# Shaping an antibody to the loops of a DNA ligase

A proline flanked by glycines sits in a loop of our target, an ATP-dependent DNA ligase from the Terrabacteria group. The binder is an antibody Fv, numbered sequentially along each chain. All structures and binding effects here are computed predictions, not laboratory observations.

Target: MIAKRRDSRYQPGRRCASWVKDKHWNTQEVVIGGWRAGEGGRSSGVGSLLMGIPGPGGLQFAGRVGTGLSERELANLKEMLAPLHTDESPFDVPLPARDAKGITYVKPALVAEVRYSEWTPEGRLRQSSWRGLRPDKKPSEVVRE

Starting design: VH: DVQLQESGPGLVKPSQSLSLTCSVTGYSNGFFVYDNWIRQFPGNKLEWMGYISDDGVTNYNPSLKNRVSITRDTSKNQFFLKLNSVTAEDTARYYCTRTKKNTTYWGQGTLVTVSA VL: DIVMTQSQKFMSTSVGDRVSITCKASQNIFSKVAWYQQKPGQSPKLLIYSASKRQTGVPDRFTGSGSGTDFTLTINNMKSEDLADYFCQQLLSFTMTFGAGTKLELK

In silico complex, binder last:
């Protein structure tokens, strides 16, 4: 239940065995550029979503998010994504092969918010989880914060 | 097959406003389409002035933010530049451009001279 | 703003030479750079995007390289029609900035 600070001082009430630090969490608005089917029991639905930040050449790939979504949210997203299908990638460069495997690309019309720990040097959101759609935001308003 | 054409006065007096029109033909729909104004000074330096996106969001060069505005008339497939309080330093060739993904379409450019 | 520096304003060259034009970004821009060619009286023409990808119709003798902060446009087997101004442009930030240009001239 309790989020914890990211420092090395011992604090009463912290969890056992593996010392657990509070994580510094940030939020970032992202545009959805594609999705990938789930594995196992989710193979017929959305397993993860490809995130991007708009740039002059298109979406700048920011990684995938696959946690923080309920089964109902995933079902609703599949319905919203279906009419957005496009064969042309919305990303500014071809994705690395491992990131492009099994992708259905979509027109970059959906804005969402994710929680994350840090940006990687390669421009990916580390440890991201879904927070919800932002229907109040236009895709081109999205910037890296 | 997008084509862009600049139009407007070629001579503007100091302290007045510069107004230019870009007419677009062959427009195809898409996301992340940015309609830009870019100018080229004597000596060939290029400066991006700002854009208006397909969903109506504007962004301006901070060095010009108090003087520049970009607007659109979708019914005429046109977008516009207004640059206030011009000086001789604003003398340049003004281009309208459209960026879609990694492709940028350029107009022919129009020379604007600021002189008394 | 991201400053794009082309340290050589002019380069003298001969037909058949291998020519390298450099561009340095003031911060990491990954591979988000474009190269343009501009001949007198013409609009800039896109040659290279994403640091190394040739635009359709651009001859193979034009190659782009680099990542991070240091980028190079190379012309192999230079031809007389390649005499032009060359500009780099960063495409990471929406405040899109250009290098000052490099003019190729005959020796």
């Amino acid at each position: 239940m309790i989020a914890k600070r990211r420092d090395s001082r011992y604090q009463p009430g912290r969890r056992c065995a593996s010392w657990v630090k509070d994580k510094h969490w940030n939020t970032q608005e992202v545009v959805i550029g594609g999705w990938r089917a789930g594995e196992g029991g989710r193979s017929s639905g959305v397993g993860s979503l490809l995130m991007g930040i708009p740039g002059p050449g298109g979406l700048q790939f920011a990684g995938r998010v696959g946690t923080g979504l309920s089964e109902r949210e995933l079902a609703n997203l599949k319905e919203m994504l279906a009419p957005l299908h496009t064969d042309e990638s919305p990303f500014d460069v071809p994705l690395p092969a491992r990131d492009a495997k099994g992708i259905t690309y979509v027109k970059p019309a959906l804005v969402a918010e994710v929680r994350y720990s840090e940006w990687t040097p390669e421009g990916r959101l580390r440890q991201s989880s879904w927070r919800g759609l932002r229907p109040d935001k236009k895709p081109s308003e999205v910037v890296r914060e | 097959d997008v084509q862009l054409q600049e139009s407007g006065p070629g001579l503007v007096k100091p302290s007045q406003s510069l107004s230019l029109t870009c007419s677009v033909t062959g427009y195809s729909n898409g996301f992340f389409v940015y309609d830009n104004w870019i100018r080229q000074f004597p000596g060939n330096k290029l400066e991006w002035m700002g854009y208006i996106s397909d969903d109506g969001v504007t962004n301006y060069n901070p060095s010009l933010k108090n003087r520049v505005s970009i607007t659109r008339d979708t019914s005429k497939n046109q977008f516009f530049l207004k640059l206030n309080s011009v000086t001789a330093e604003d003398t340049a060739r003004y281009y309208c451009t459209r960026t879609k993904k990694n492709t940028t379409y350029w107009g022919q450019g129009t020379l604007v001279t600021v002189s008394a | 703003d991201i400053v794009m520096t082309q340290s050589q304003k002019f380069m003298s060259t001969s037909v058949g030479d291998r020519v390298s034009i450099t561009c340095k970004a003031s911060q990491n821009i990954f591979s988000k750079v474009a190269w343009y060619q501009q001949k007198p009286g013409q609009s800039p023409k896109l040659l290279i995007y994403s640091a190394s990808k040739r635009q359709t119709g651009v001859p193979d003798r034009f190659t782009g390289s680099g990542s991070g902060t240091d980028f190079t446009l190379t012309i192999n087997n230079m031809k007389s029609e390649d005499l032009a101004d060359y500009f780099c442009q960063q495409l990471l930030s929406f405040t899109m900035t250009f290098g000052a240009g490099t003019k190729l001239e005959l020796k």

Initially, the light chain surrounds that proline, target P56, while the heavy chain reaches target P54, L59, P108 and the stretch from K138 to S140.

## Round 1: Heavy-chain D55E + light-chain L92K

Heavy-chain D55 hydrogen-bonds to target S140, and light-chain L92 grazes target P56 and Q60. What happens with D55E + L92K?

The predicted effect is neutral, so the starting design remains the running best. E55 keeps the hydrogen bonds and K92 stays peripheral, suggesting that the interface hardly changes.

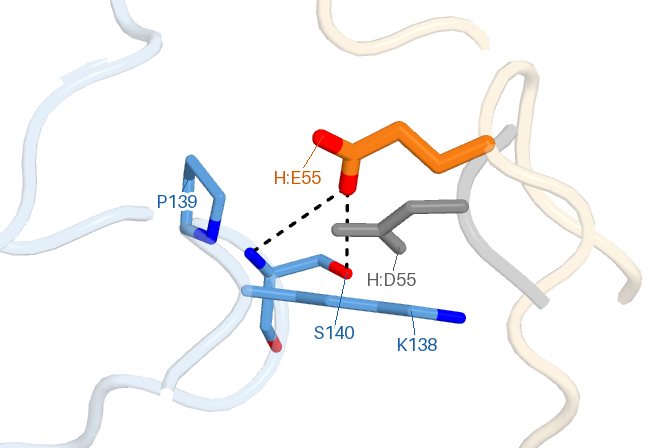
Heavy-chain D55E beside target K138, P139 and S140, with the old side chain gray, the new one orange and target residues blue. Only one of the repeated predictions is pictured each time, with dashes for its possible hydrogen bonds; only those that persist from model to model count as bonds in the text.

## Round 2: Light-chain L91A

Light-chain L91 rests against target P56. How does L91A, leaving only a methyl group, fare?

It outperforms the starting design in silico and is carried forward. A91 only brushes P56, so added contact cannot explain the gain. Perhaps leucine crowds the loop.

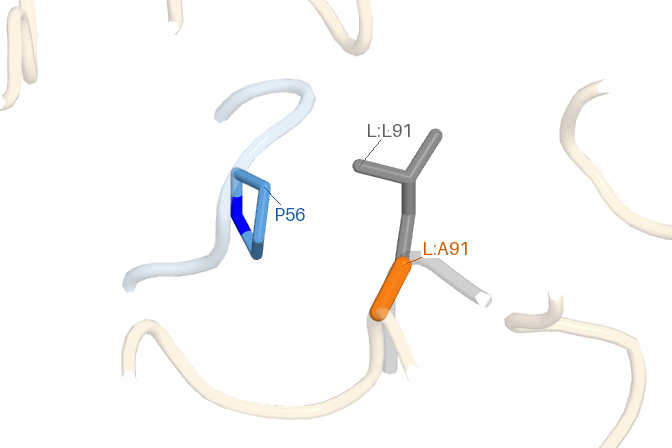
Light-chain L91A beside target P56.

## Round 3: Heavy-chain F32L + light-chain F30Y

Heavy-chain F32 contacts target P54, G58, L59 and P108, while light-chain F30 lies against target E122 and G123. What does F32L + F30Y do?

The predicted effect is positive, and both mutations join the running best. L32 gives up G58 but reaches target P139 and S140, whereas Y30 only skims target P121 and R144. Heavy-chain N102 also gains a backbone hydrogen bond with target G57. Leucine may fit this largely nonpolar patch better than a flat ring, but neither mutation can be credited alone.

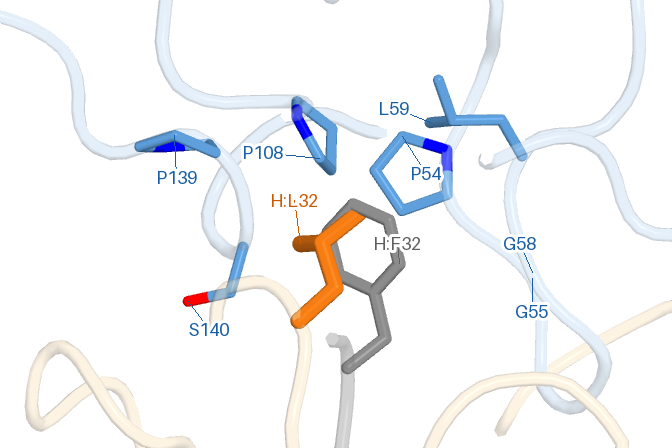
Heavy-chain F32L among target P54, L59, P108, P139 and S140.

## Round 4: Heavy-chain Y34D + light-chain K32Y

Heavy-chain Y34 touches target S140. Light-chain K32 lies along target Q60 and forms a salt bridge with target D92. Where does Y34D + K32Y lead?

The pair underperforms badly in silico and is dropped. Light-chain Y32 keeps Q60 but loses the salt bridge, and D34 sits loosely near target G55 and P56. The lost charge pair or an acid beside a nonpolar loop could each be costly.

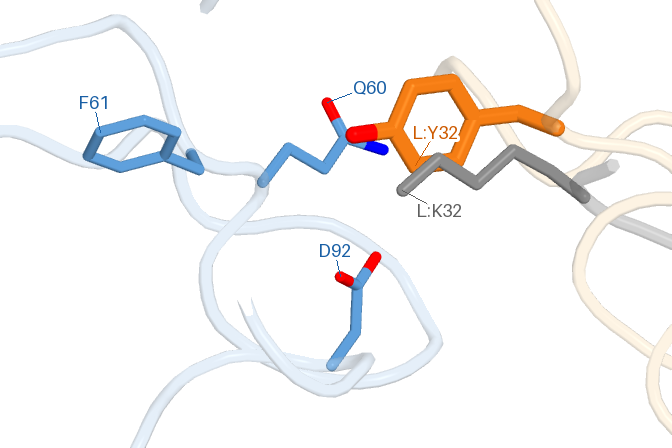
Light-chain K32Y near target Q60, F61 and D92.

## Round 5: Heavy-chain L32Y

Heavy-chain L32 nestles among target P54, L59, P108, P139 and S140. How does the aromatic substitution L32Y compare?

Its predicted effect is strongly negative, so leucine stays. Y32 retains only P54 and P108, suggesting that the larger, hydroxyl-tipped ring cannot settle as leucine does.

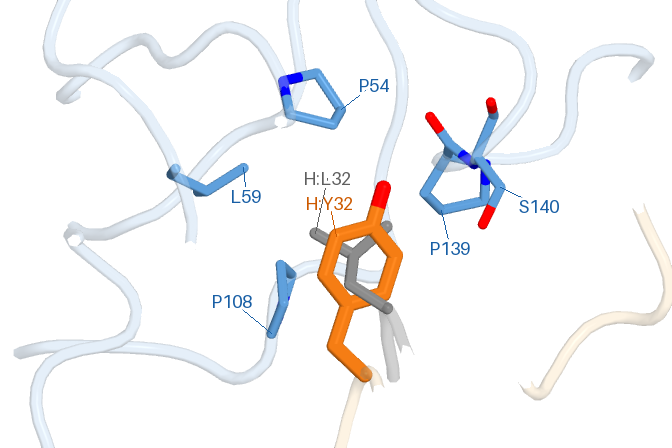
Heavy-chain L32Y with target P54, L59, P108, P139 and S140.

## Round 6: Light-chain F94L

Light-chain F94 covers target P54, G55 and P56. What follows from F94L?

The mutation underperforms in silico and is set aside. L94 holds G55 and P56 but loses P54, and heavy-chain L32 and Y34 both leave target S140. A broad ring probably covers this proline–glycine surface better.

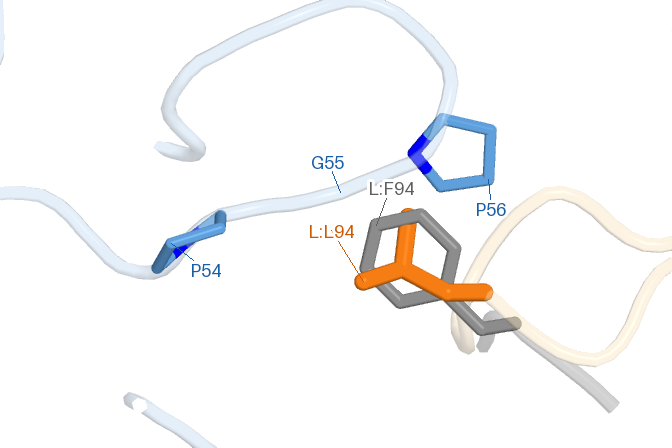
Light-chain F94L against target P54, G55 and P56.

## Round 7: Heavy-chain K101Y + light-chain K32L

Heavy-chain K101 hydrogen-bonds to the backbone of target S89, while light-chain K32 meets target Q60 and D92. What comes of replacing both lysines through K101Y + K32L?

The predicted effect is sharply negative, and both lysines remain. Y101 trades its hydrogen bond for packing against target E88, P90 and P108. Light-chain L32 keeps Q60 without the salt bridge. This acidic loop probably prefers positive partners, although the mutations' separate costs are unknown.

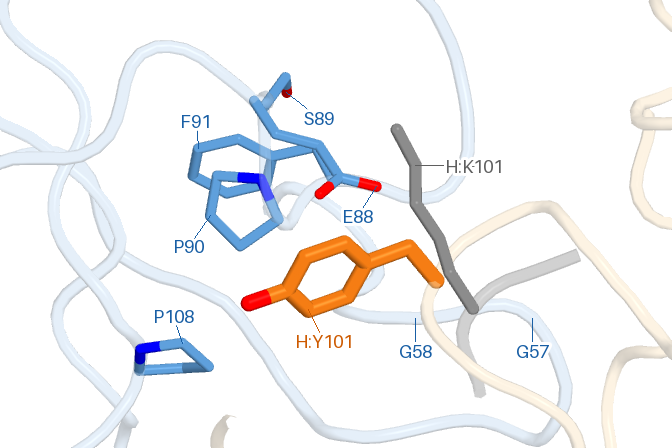
Heavy-chain K101Y near target E88, S89, P90 and P108.

## Round 8: Heavy-chain L32W

Consider heavy-chain L32 again, spanning target P54, L59, P108, P139 and S140. What does L32W make of that space?

It underperforms the running best by a wide margin in silico and is discarded. W32 loses P139 and S140, and heavy-chain N102 loses its backbone bond to target G57. Neighboring heavy-chain F31 shifts toward target E88 and P90, suggesting that the bulk displaces the binder's loop.

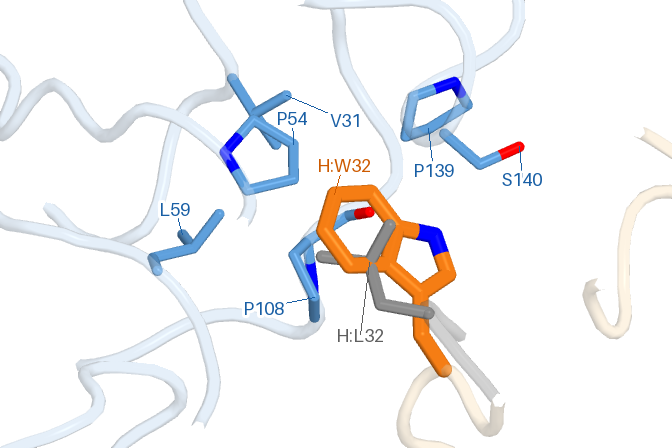
Heavy-chain L32W among target P54, L59, P108, P139 and S140.

## Round 9: Heavy-chain L32W + Y34H

Heavy-chain L32 occupies that same patch, and heavy-chain Y34 shares its contact with target S140. How does L32W + Y34H behave?

Again the predicted effect is strongly negative, and neither mutation is kept. W32 now reaches target G58 and P139 and hydrogen-bonds to the backbone of target G55. However, H34 scarcely meets S140, and heavy-chain D55 loses its bond to the S140 backbone. Tryptophan's extra contacts seem unable to offset the disturbance nearby.

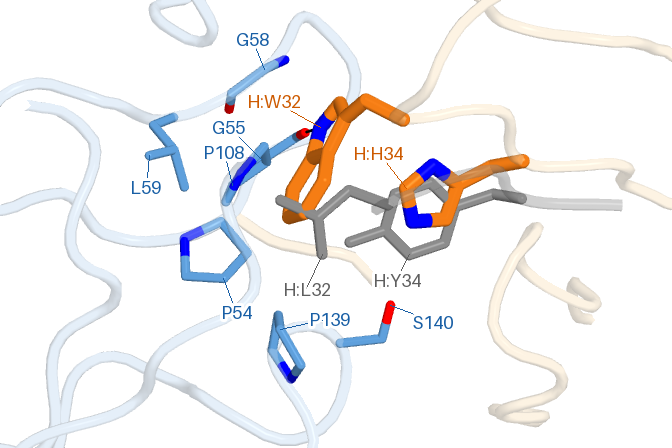
Heavy-chain L32W + Y34H near target P54, G55, L59, P139 and S140.

## Round 10: Light-chain T95P

Light-chain T95 makes no lasting contact with the target. What effect does T95P have?

It outperforms the running best in silico and takes its place. P95 also stays off the target, but light-chain M96 gains contact with target P56 and light-chain Y30 with target E122 and G123, while light-chain F94 loses target P54. Proline restricts the backbone, so it may hold this loop in a useful shape.

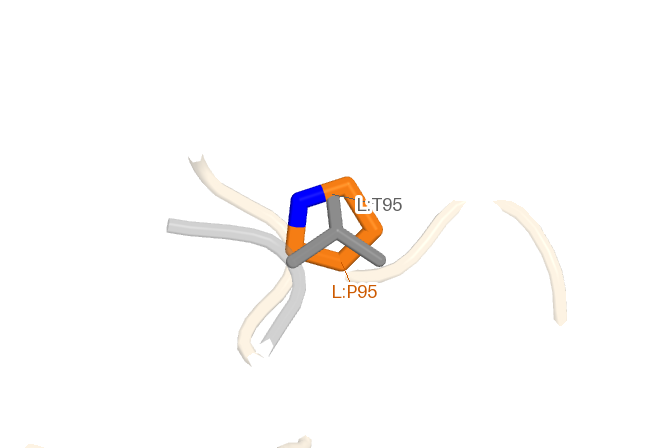
Light-chain T95P, with no target residue close enough to draw.

## Round 11: Heavy-chain S53T

Heavy-chain S53 hydrogen-bonds to target S140. What does the extra methyl group of S53T change?

The predicted effect is negative, so serine is retained. T53 touches S140 without the hydrogen bond, and heavy-chain D55 loses its bond to the S140 backbone. The methyl probably crowds this polar cluster.

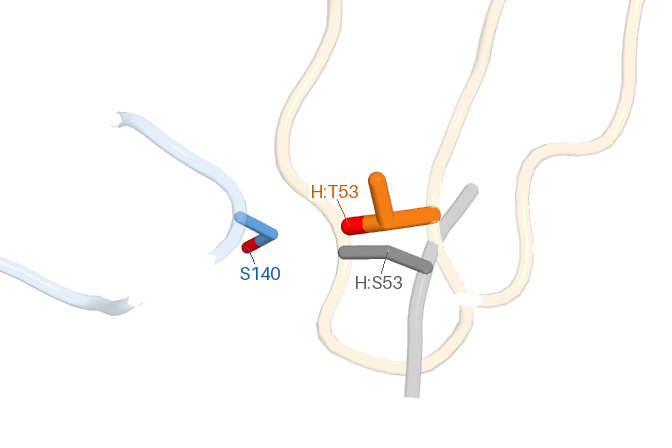
Heavy-chain S53T beside target S140.

## Round 12: Heavy-chain D55Y

Heavy-chain D55 contacts target K138 and hydrogen-bonds to both it and target S140. How does D55Y fare?

It underperforms in silico and is not adopted. Y55 keeps K138, touches target P139 and bonds to the backbone of target P108, but loses both S140 bonds. Since glutamate preserved them in round 1, a carboxylate appears well suited here.

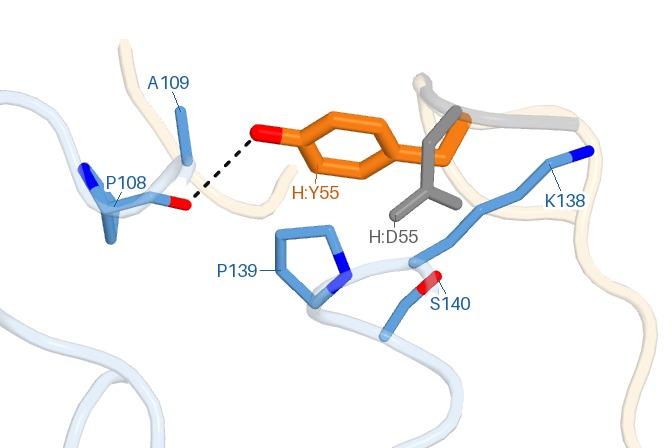
Heavy-chain D55Y near target P108, K138, P139 and S140.

## Round 13: Heavy-chain Y34T

Heavy-chain Y34 now only grazes target P54, G55 and S140. What happens with Y34T?

The prediction is essentially unchanged, and the running best stands. T34 makes no persistent target contact, suggesting that the ring contributes little in this design.

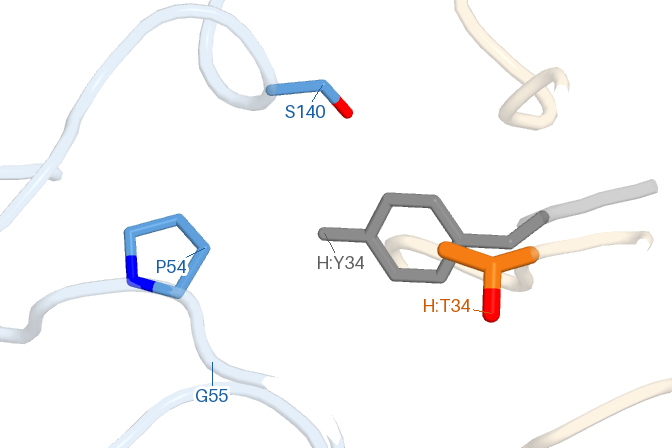
Heavy-chain Y34T near target P54, G55 and S140.

## Round 14: Heavy-chain Y51L + light-chain Y30W

Heavy-chain Y51 hydrogen-bonds to the backbone of target S140. Light-chain Y30 contacts target E122 and G123 and bonds to target R144. What does Y51L + Y30W bring?

The pair performs about equally in silico, leaving the running best in place. L51 loses its contact, and light-chain K32 loses its salt bridge. W30 packs against target W119 and G123 and bonds to the backbones of target T120 and P121, so gains and losses may cancel.

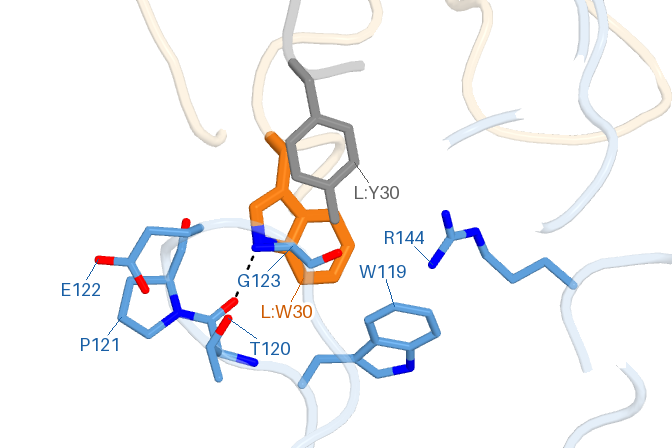
Light-chain Y30W among target W119, T120, P121, E122, G123 and R144.

## What this target wants

The overall best design comes from round 10 and carries heavy-chain F32L with light-chain F30Y + L91A + T95P. It far outperforms the start in silico, with a confidently predicted interface.

Final design: VH: DVQLQESGPGLVKPSQSLSLTCSVTGYSNGFLVYDNWIRQFPGNKLEWMGYISDDGVTNYNPSLKNRVSITRDTSKNQFFLKLNSVTAEDTARYYCTRTKKNTTYWGQGTLVTVSA VL: DIVMTQSQKFMSTSVGDRVSITCKASQNIYSKVAWYQQKPGQSPKLLIYSASKRQTGVPDRFTGSGSGTDFTLTINNMKSEDLADYFCQQALSFPMTFGAGTKLELK

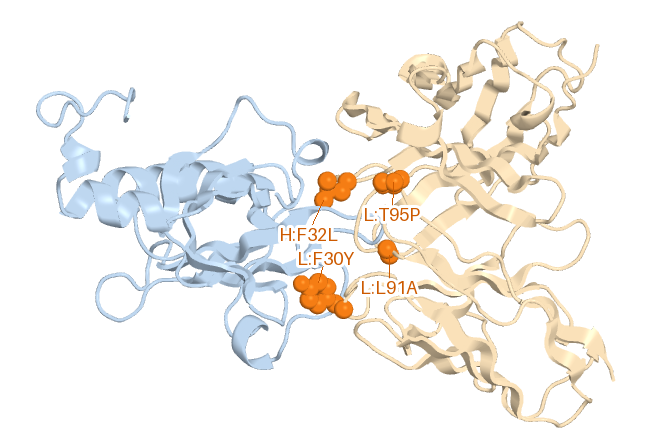
The final complex, with the target pale blue, the binder pale orange and side chains that differ from the start as orange spheres.

The predictions favor leucine at heavy-chain 32, among target P54, L59, P108 and P139. For the loop around target P56, they favor a small residue at light-chain 91, phenylalanine at 94 and proline at 95. Light-chain 30 accommodates an aromatic side chain near target G123.

Around target S140, they favor serine at heavy-chain 53 and an acid at 55. Lysines at heavy-chain 101 and light-chain 32 complement target E88 and D92, though neither is changed alone.

The modelled results argue against tyrosine or tryptophan at heavy-chain 32, added bulk at heavy-chain 53, and trading polar bonds for aromatic packing at heavy-chain 55.